The target is 8-oxo-dGTP diphosphatase from Actinomycetota, an enzyme of a class that clears oxidized guanine nucleotides from the cell.

Target sequence: MTGVVVGAAIIRAGRVLAQQRSFPSECAGRWEFPGGRVEPGESERAAVVRECHEELGVAVSPGRLIGGDLPLANGMVLRVYTASLDDPASEPAAVEHRAVRWVAASELDELPWLDADLALLPDLRALLS

The starting binder is a 64-residue minibinder: MKKKLTKEEKIKEKAMNAFYKYLTKKSGYALSIREFKEQLRDLLANDKDLPEEMRALIRKVIAQ

The predicted pose of the binder on its target:
Amino acid sequence: MTGVVVGAAIIRAGRVLAQQRSFPSECAGRWEFPGGRVEPGESERAAVVRECHEELGVAVSPGRLIGGDLPLANGMVLRVYTASLDDPASEPAAVEHRAVRWVAASELDELPWLDADLALLPDLRALLS
Amino acid sequence: MKKKLTKEEKIKEKAMNAFYKYLTKKSGYALSIREFKEQLRDLLANDKDLPEEMRALIRKVIAQ
């Protein structure tokens, strides 16, 4: 049985929003994009909206899929959507994470990403350039 | 700032890491803290063979 994990590449002014994990200690300090598992009865785009609200406290509008299907383990796939803030003046907040950061294309390689998120960086560089 | 860790807090930290590794390996992706706690609650509810020491440790991890 396969499942989908969604991620959000929230874009503002040529930067993408990343969040820094606070837990567990092995992952603490590593960066990732907001996201999580699609729930039963939920569309992928609805999951993006829900996860951004839960993790960052912001409302977003999902855009296009970038990077295609990114394989994870156990038949899971990661699907990442671009997203924009519904209110451009809203500021994402780290609800469960150590920090959030708006990252420019030139800064992407400076961050210690989680392994799964590393695969998305080429597509993000193309998008942000 | 960094937290000052007591002996009990170090034990909980090691348990959290072990449970996280176990559950993320089973799930196939990096769990959020919410997803992790949800899976720990499911483990408590559904695994009849868990030792009581393990159940107590899981409860401590969930309570943070």

The site on the target comprises a stretch from R21 to E26 that includes the aromatic F23, a charged region around R37, E39, E51 and E54, and a segment from L72 to M76. The binder meets it with two helices and their connecting loop. Nothing here is measured: all structures and effects on binding are computed. Each trial mutates the best design so far, the incumbent, and is compared with it.

## Trial 1: K21N and K25L

In the binder's first helix, K21 grazes target E26, and the backbone of K25 hydrogen-bonds to target N74. Together, K21N and K25L weaken predicted affinity. The variant cannot be placed reliably on the target, so no contacts explain the loss, and neither mutation can be singled out. The starting design remains the incumbent.

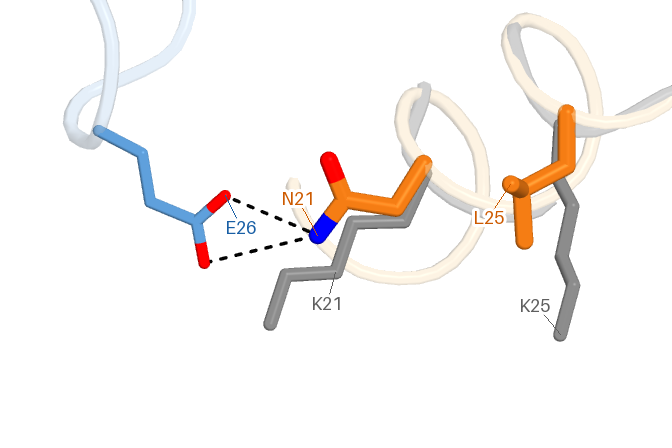
K21N and K25L with target E26, showing old side chains in gray, new ones in orange and target residues in blue. In every panel, a dashed line is a polar contact in that particular model; the text follows the consensus of the predictions, so the two can differ.

## Trial 2: Q39D

Binder Q39, in the second helix, has no lasting contact with the target. Should the binder carry Q39D, its affinity is expected to rise. The aspartate forms a salt bridge with target R37, as binder E38 now does too. Binder E35 also settles against that arginine, and binder Y29 against target L72. The added negative charge probably helps gather an acidic cluster around R37. Q39D is carried forward.

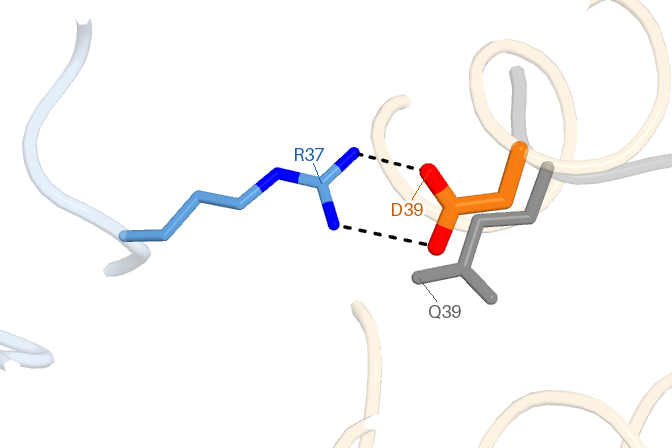
Q39D with target R37.

## Trial 3: M16E and I33K

Binder M16, in the first helix, and I33, in the second, both rest against target F23, and I33 also touches target E96. In the presence of M16E and I33K, modelled binding appears enhanced, and both are kept.

The new side chains preserve those contacts, since even charged residues can lay their methylene groups against a ring. Binder E13 engages target S25 and binder N17 bonds to the backbone of target E26, while binder Y29 leaves target L72 and binder R34 loses a salt bridge to target E96. A better-seated first helix may explain the gain, but the credit cannot be divided.

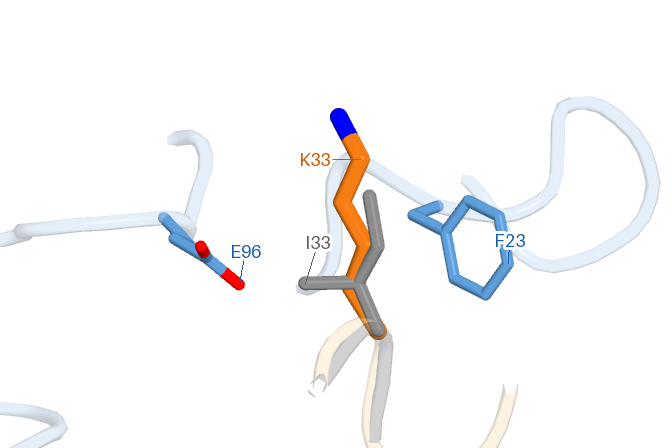
I33K with target F23 and E96.

## Trial 4: E13R and K33N

Binder E13, in the first helix, touches and hydrogen-bonds to target S25, while K33 lies against target F23 and E96. Should E13R and K33N be adopted, the target is predicted to be held more weakly. R13 still touches S25 but loses the hydrogen bond, whereas N33 keeps both neighbours and adds a bond to E96. This casts suspicion on the charge reversal, although the pair does not isolate it. Neither is kept.

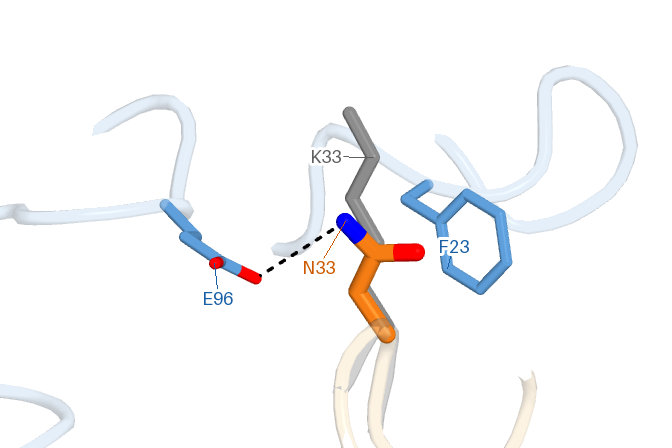
K33N with target F23 and E96.

## Trial 5: K21R

Binder K21 makes only glancing contact with target E26. K21R leaves computed affinity about as it is. The arginine forms a salt bridge with E26, and binder Y29 regains target L72. The ion pair may earn little more than it costs to strip water from its charges. The incumbent stands.

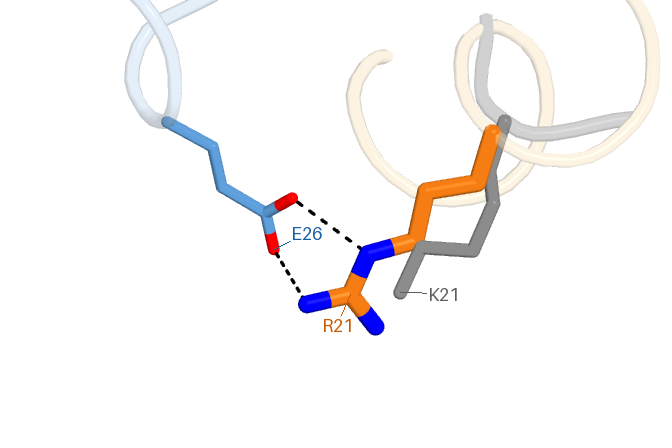
K21R with target E26.

## Trial 6: E16K

Binder E16 lies against target F23. Should the binder carry E16K, its predicted affinity will fall. Lysine still reaches the ring, but binder E13 no longer nestles against target S25, and binder N17 loses its bond to the backbone of target E26. A positive charge here seems to unsettle the first helix's fit. Glutamate stays.

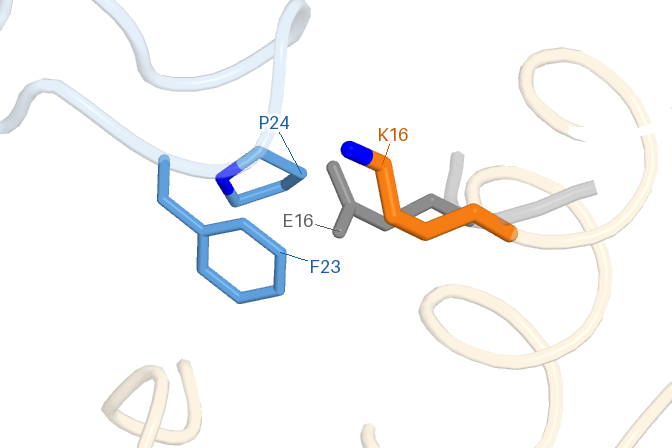
E16K with target F23 and P24.

## Trial 7: K26S and G28W

Binder K26, late in the first helix, hydrogen-bonds through its backbone to target N74, and G28 in the binder's loop pairs backbone to backbone with target A73. With K26S and G28W present, modelled binding appears greatly diminished. No dependable bound arrangement emerges. Glycine permits a close approach and backbone angles that tryptophan would resist, making G28W the likelier cause, though K26S may contribute. Both are discarded.

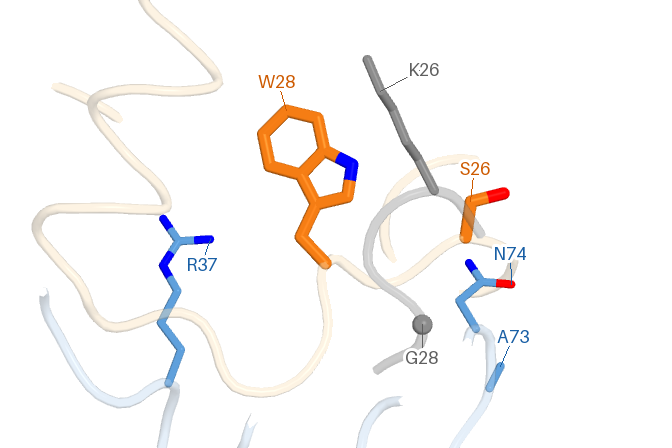
The G28W and K26S variant laid onto the earlier design's pose, with target R37, A73 and N74.

## Trial 8: E16K and E35D

Binder E16 touches target F23. In the second helix, E35 leans on target R37 and bonds to its backbone, close to the like charge of target E51. Should E16K and E35D be adopted, the target is expected to be held far more weakly.

Those contacts persist, and binder D35 and Y29 each add a hydrogen bond to R37. However, binder E13 lets go of target S25, and N17 loses its bond to target E26. Since E16K alone costs less, E35D appears to deepen the loss, perhaps because the shorter acid pulls the binder out of position. Neither is retained.

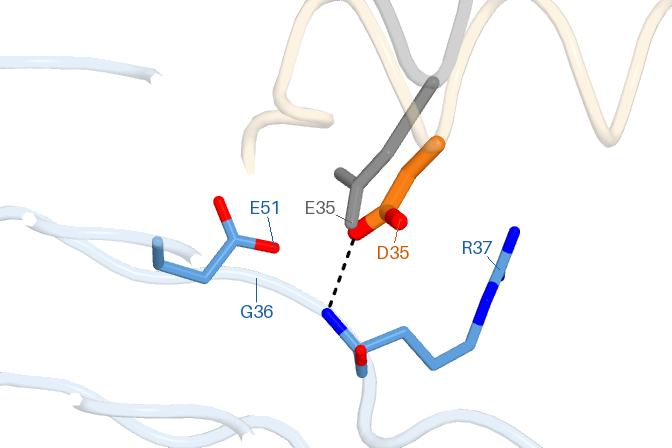
E35D with target G36, R37 and E51.

## Trial 9: K26R

Binder K26 holds target N74 through its backbone. K26R leaves predicted affinity essentially unchanged. Arginine makes the same bond, as is reasonable for a contact that does not use the side chain. The incumbent keeps lysine.

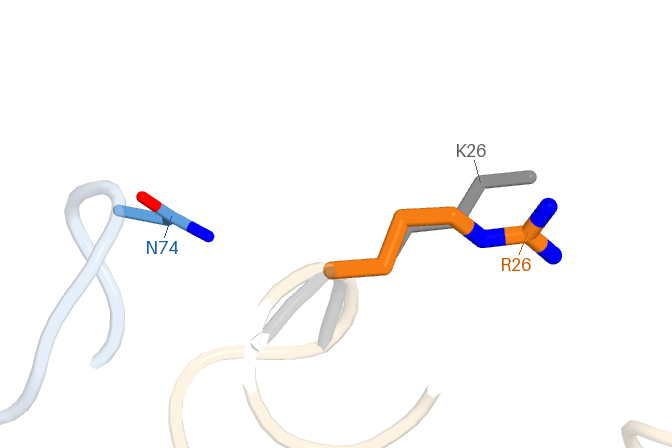
K26R with target N74.

## Trial 10: E38L

Binder E38, in the second helix, forms a salt bridge with target R37 but also lies near the acidic target E39. Should the binder carry E38L, its computed affinity will hold roughly steady. Leucine only brushes R37. An attraction and a repulsion disappear together and may cancel. E38 stays.

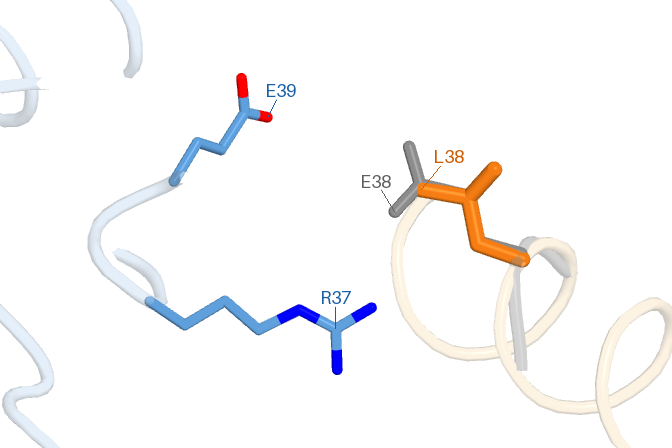
E38L with target R37 and E39.

## Trial 11: K12I and E13D

In the binder's first helix, K12 has no consistent partner, while E13 touches and hydrogen-bonds to target S25. In the presence of K12I and E13D, predicted binding appears enhanced. I12 likewise finds no partner, and D13 keeps the hydrogen bond without the packing, so the contacts do not explain the gain. A shorter acid may give up less freedom on binding, or isoleucine may act within the binder. Both pass into the incumbent.

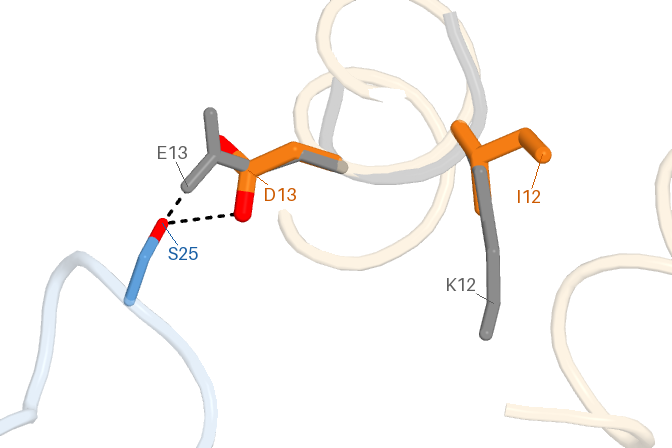
E13D and K12I with target S25.

## Trial 12: N17L and R34K

Binder N17, in the first helix, hydrogen-bonds to target S25 and the backbone of E26. Binder R34, in the second, forms salt bridges with target E39, E51 and E54, near the positive R50. Should N17L and R34K be adopted, the modelled hold on the target will be weaker.

L17 touches E26 but makes neither bond, and binder D13 also loses S25. K34 bridges only to E54. New contacts from binder Y29 to target L72 and from binder E35 to target R37 apparently fail to compensate. Either mutation could be responsible, and neither is kept.

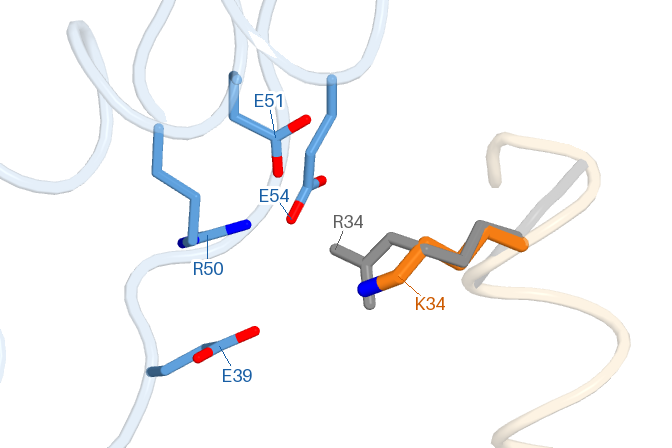
R34K with target E39, R50, E51 and E54.

## Trial 13: K26I

The main chain of binder K26 bonds to target N74. K26I leaves expected affinity much as it is. The bond survives the change to a branched, uncharged residue, suggesting that side-chain charge matters little here. The incumbent is unchanged.

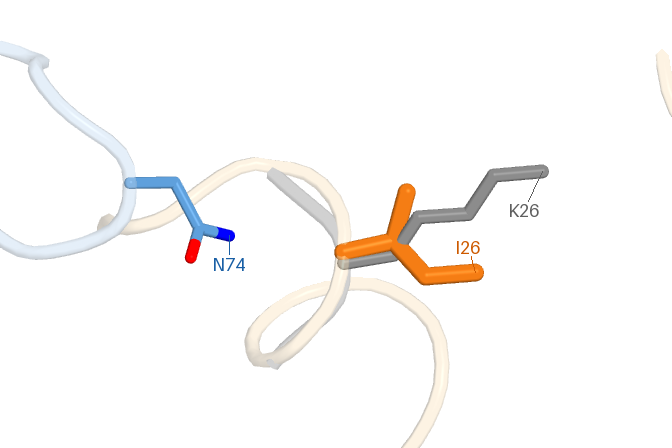
K26I with target N74.

## Trial 14: K21R and R34K

In this incumbent, binder K21 forms a salt bridge with target E26, and R34 with target E39, E51 and E54. Should the binder carry K21R and R34K, its predicted affinity will stay about level. R21 keeps its bridge, and K34 pairs with E39 and E54 but not E51. As K21R alone makes little difference in trial 5, either positive side chain seems to serve at position 34. Neither mutation is taken up.

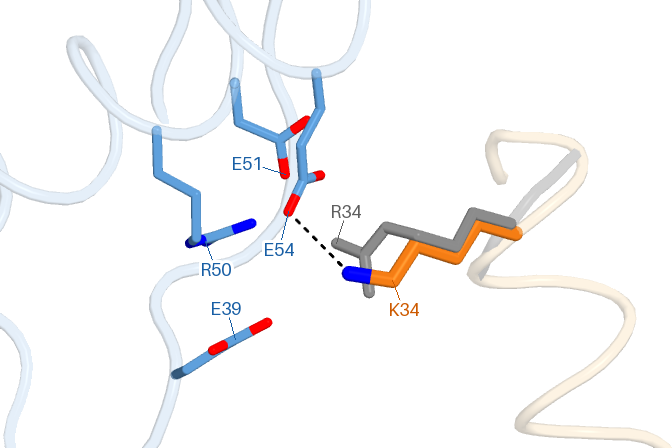
R34K with target E39, R50, E51 and E54.

## Trial 15: N17L

The amide of binder N17 bonds to target S25 and the backbone of E26. With N17L alone, computed binding appears diminished. Leucine still rests against E26, but both bonds vanish, as does the one from binder D13 to S25. Binder Y29 and E35 gain the same contacts as in trial 12. The asparagine probably anchors a polar network, whose loss could account for that trial too. N17 stays.

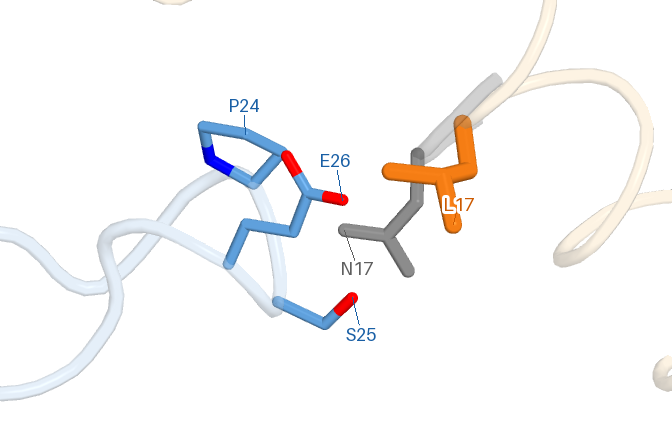
N17L with target P24, S25 and E26.

## Trial 16: K25Q and K33M

Binder K25 bonds through its backbone to target N74, and K33 lies against target F23 and E96. Should K25Q and K33M be adopted, the target is predicted to be held about as tightly. Both replacements preserve these contacts, although binder E16 slips off F23. Unless the two effects cancel, a long, flexible chain may matter more than charge at position 33. The incumbent stands.

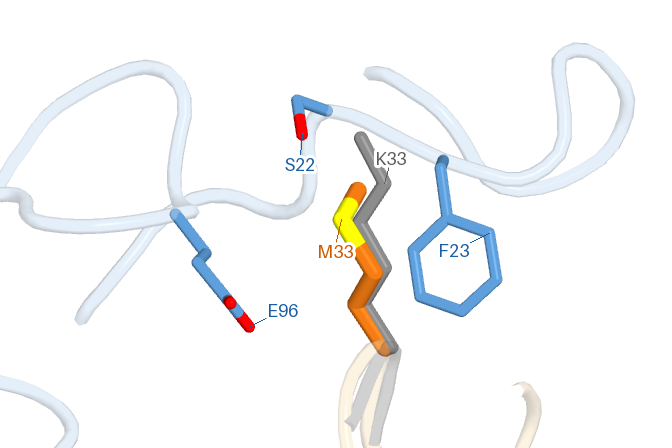
K33M with target S22, F23 and E96.

## The resulting design

The best design of the series is that of trial 11. It carries K12I, E13D, M16E, I33K and Q39D, and is predicted to bind far better than the start, through a confidently modelled interface.

Final sequence: MKKKLTKEEKIIDKAENAFYKYLTKKSGYALSKREFKEDLRDLLANDKDLPEEMRALIRKVIAQ

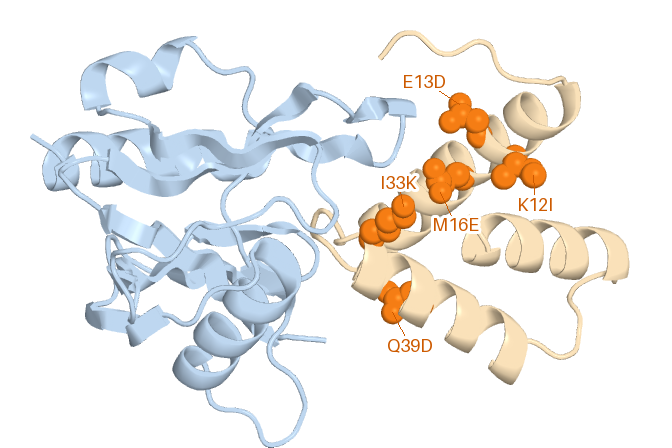
The final complex, with the target in pale blue, the binder in pale orange and side chains that differ from the start as orange spheres.

## What the target asks of a binder

On the binder's first helix, the predictions favor hydrogen-bonding partners for target S25 and E26: asparagine at 17 and an acid at 13, best as aspartate alongside I12. Target F23 is surrounded by binder E16, Y20, F36 and a long side chain at 33, either lysine or methionine. Binder Y20 and L31 also bond to target R21, and binder Y29 lies against target V5, R37 and M76, though these positions and F36 are untested.

On the second helix, the predictions favor complementary charge: a positive residue at 34 for the target's glutamates, and glutamate at 35 with aspartate at 39 for target R37. Binder position 38 tolerates leucine, 21 accepts arginine, and the backbone contacts at 25 and 26 allow some variety.

The predictions disfavor lysine at 16 and leucine at 17. On the less certain evidence of paired mutations, they also disfavor arginine at 13, a shorter acid at 35, K21N with K25L, and bulk in place of the loop glycine at 28.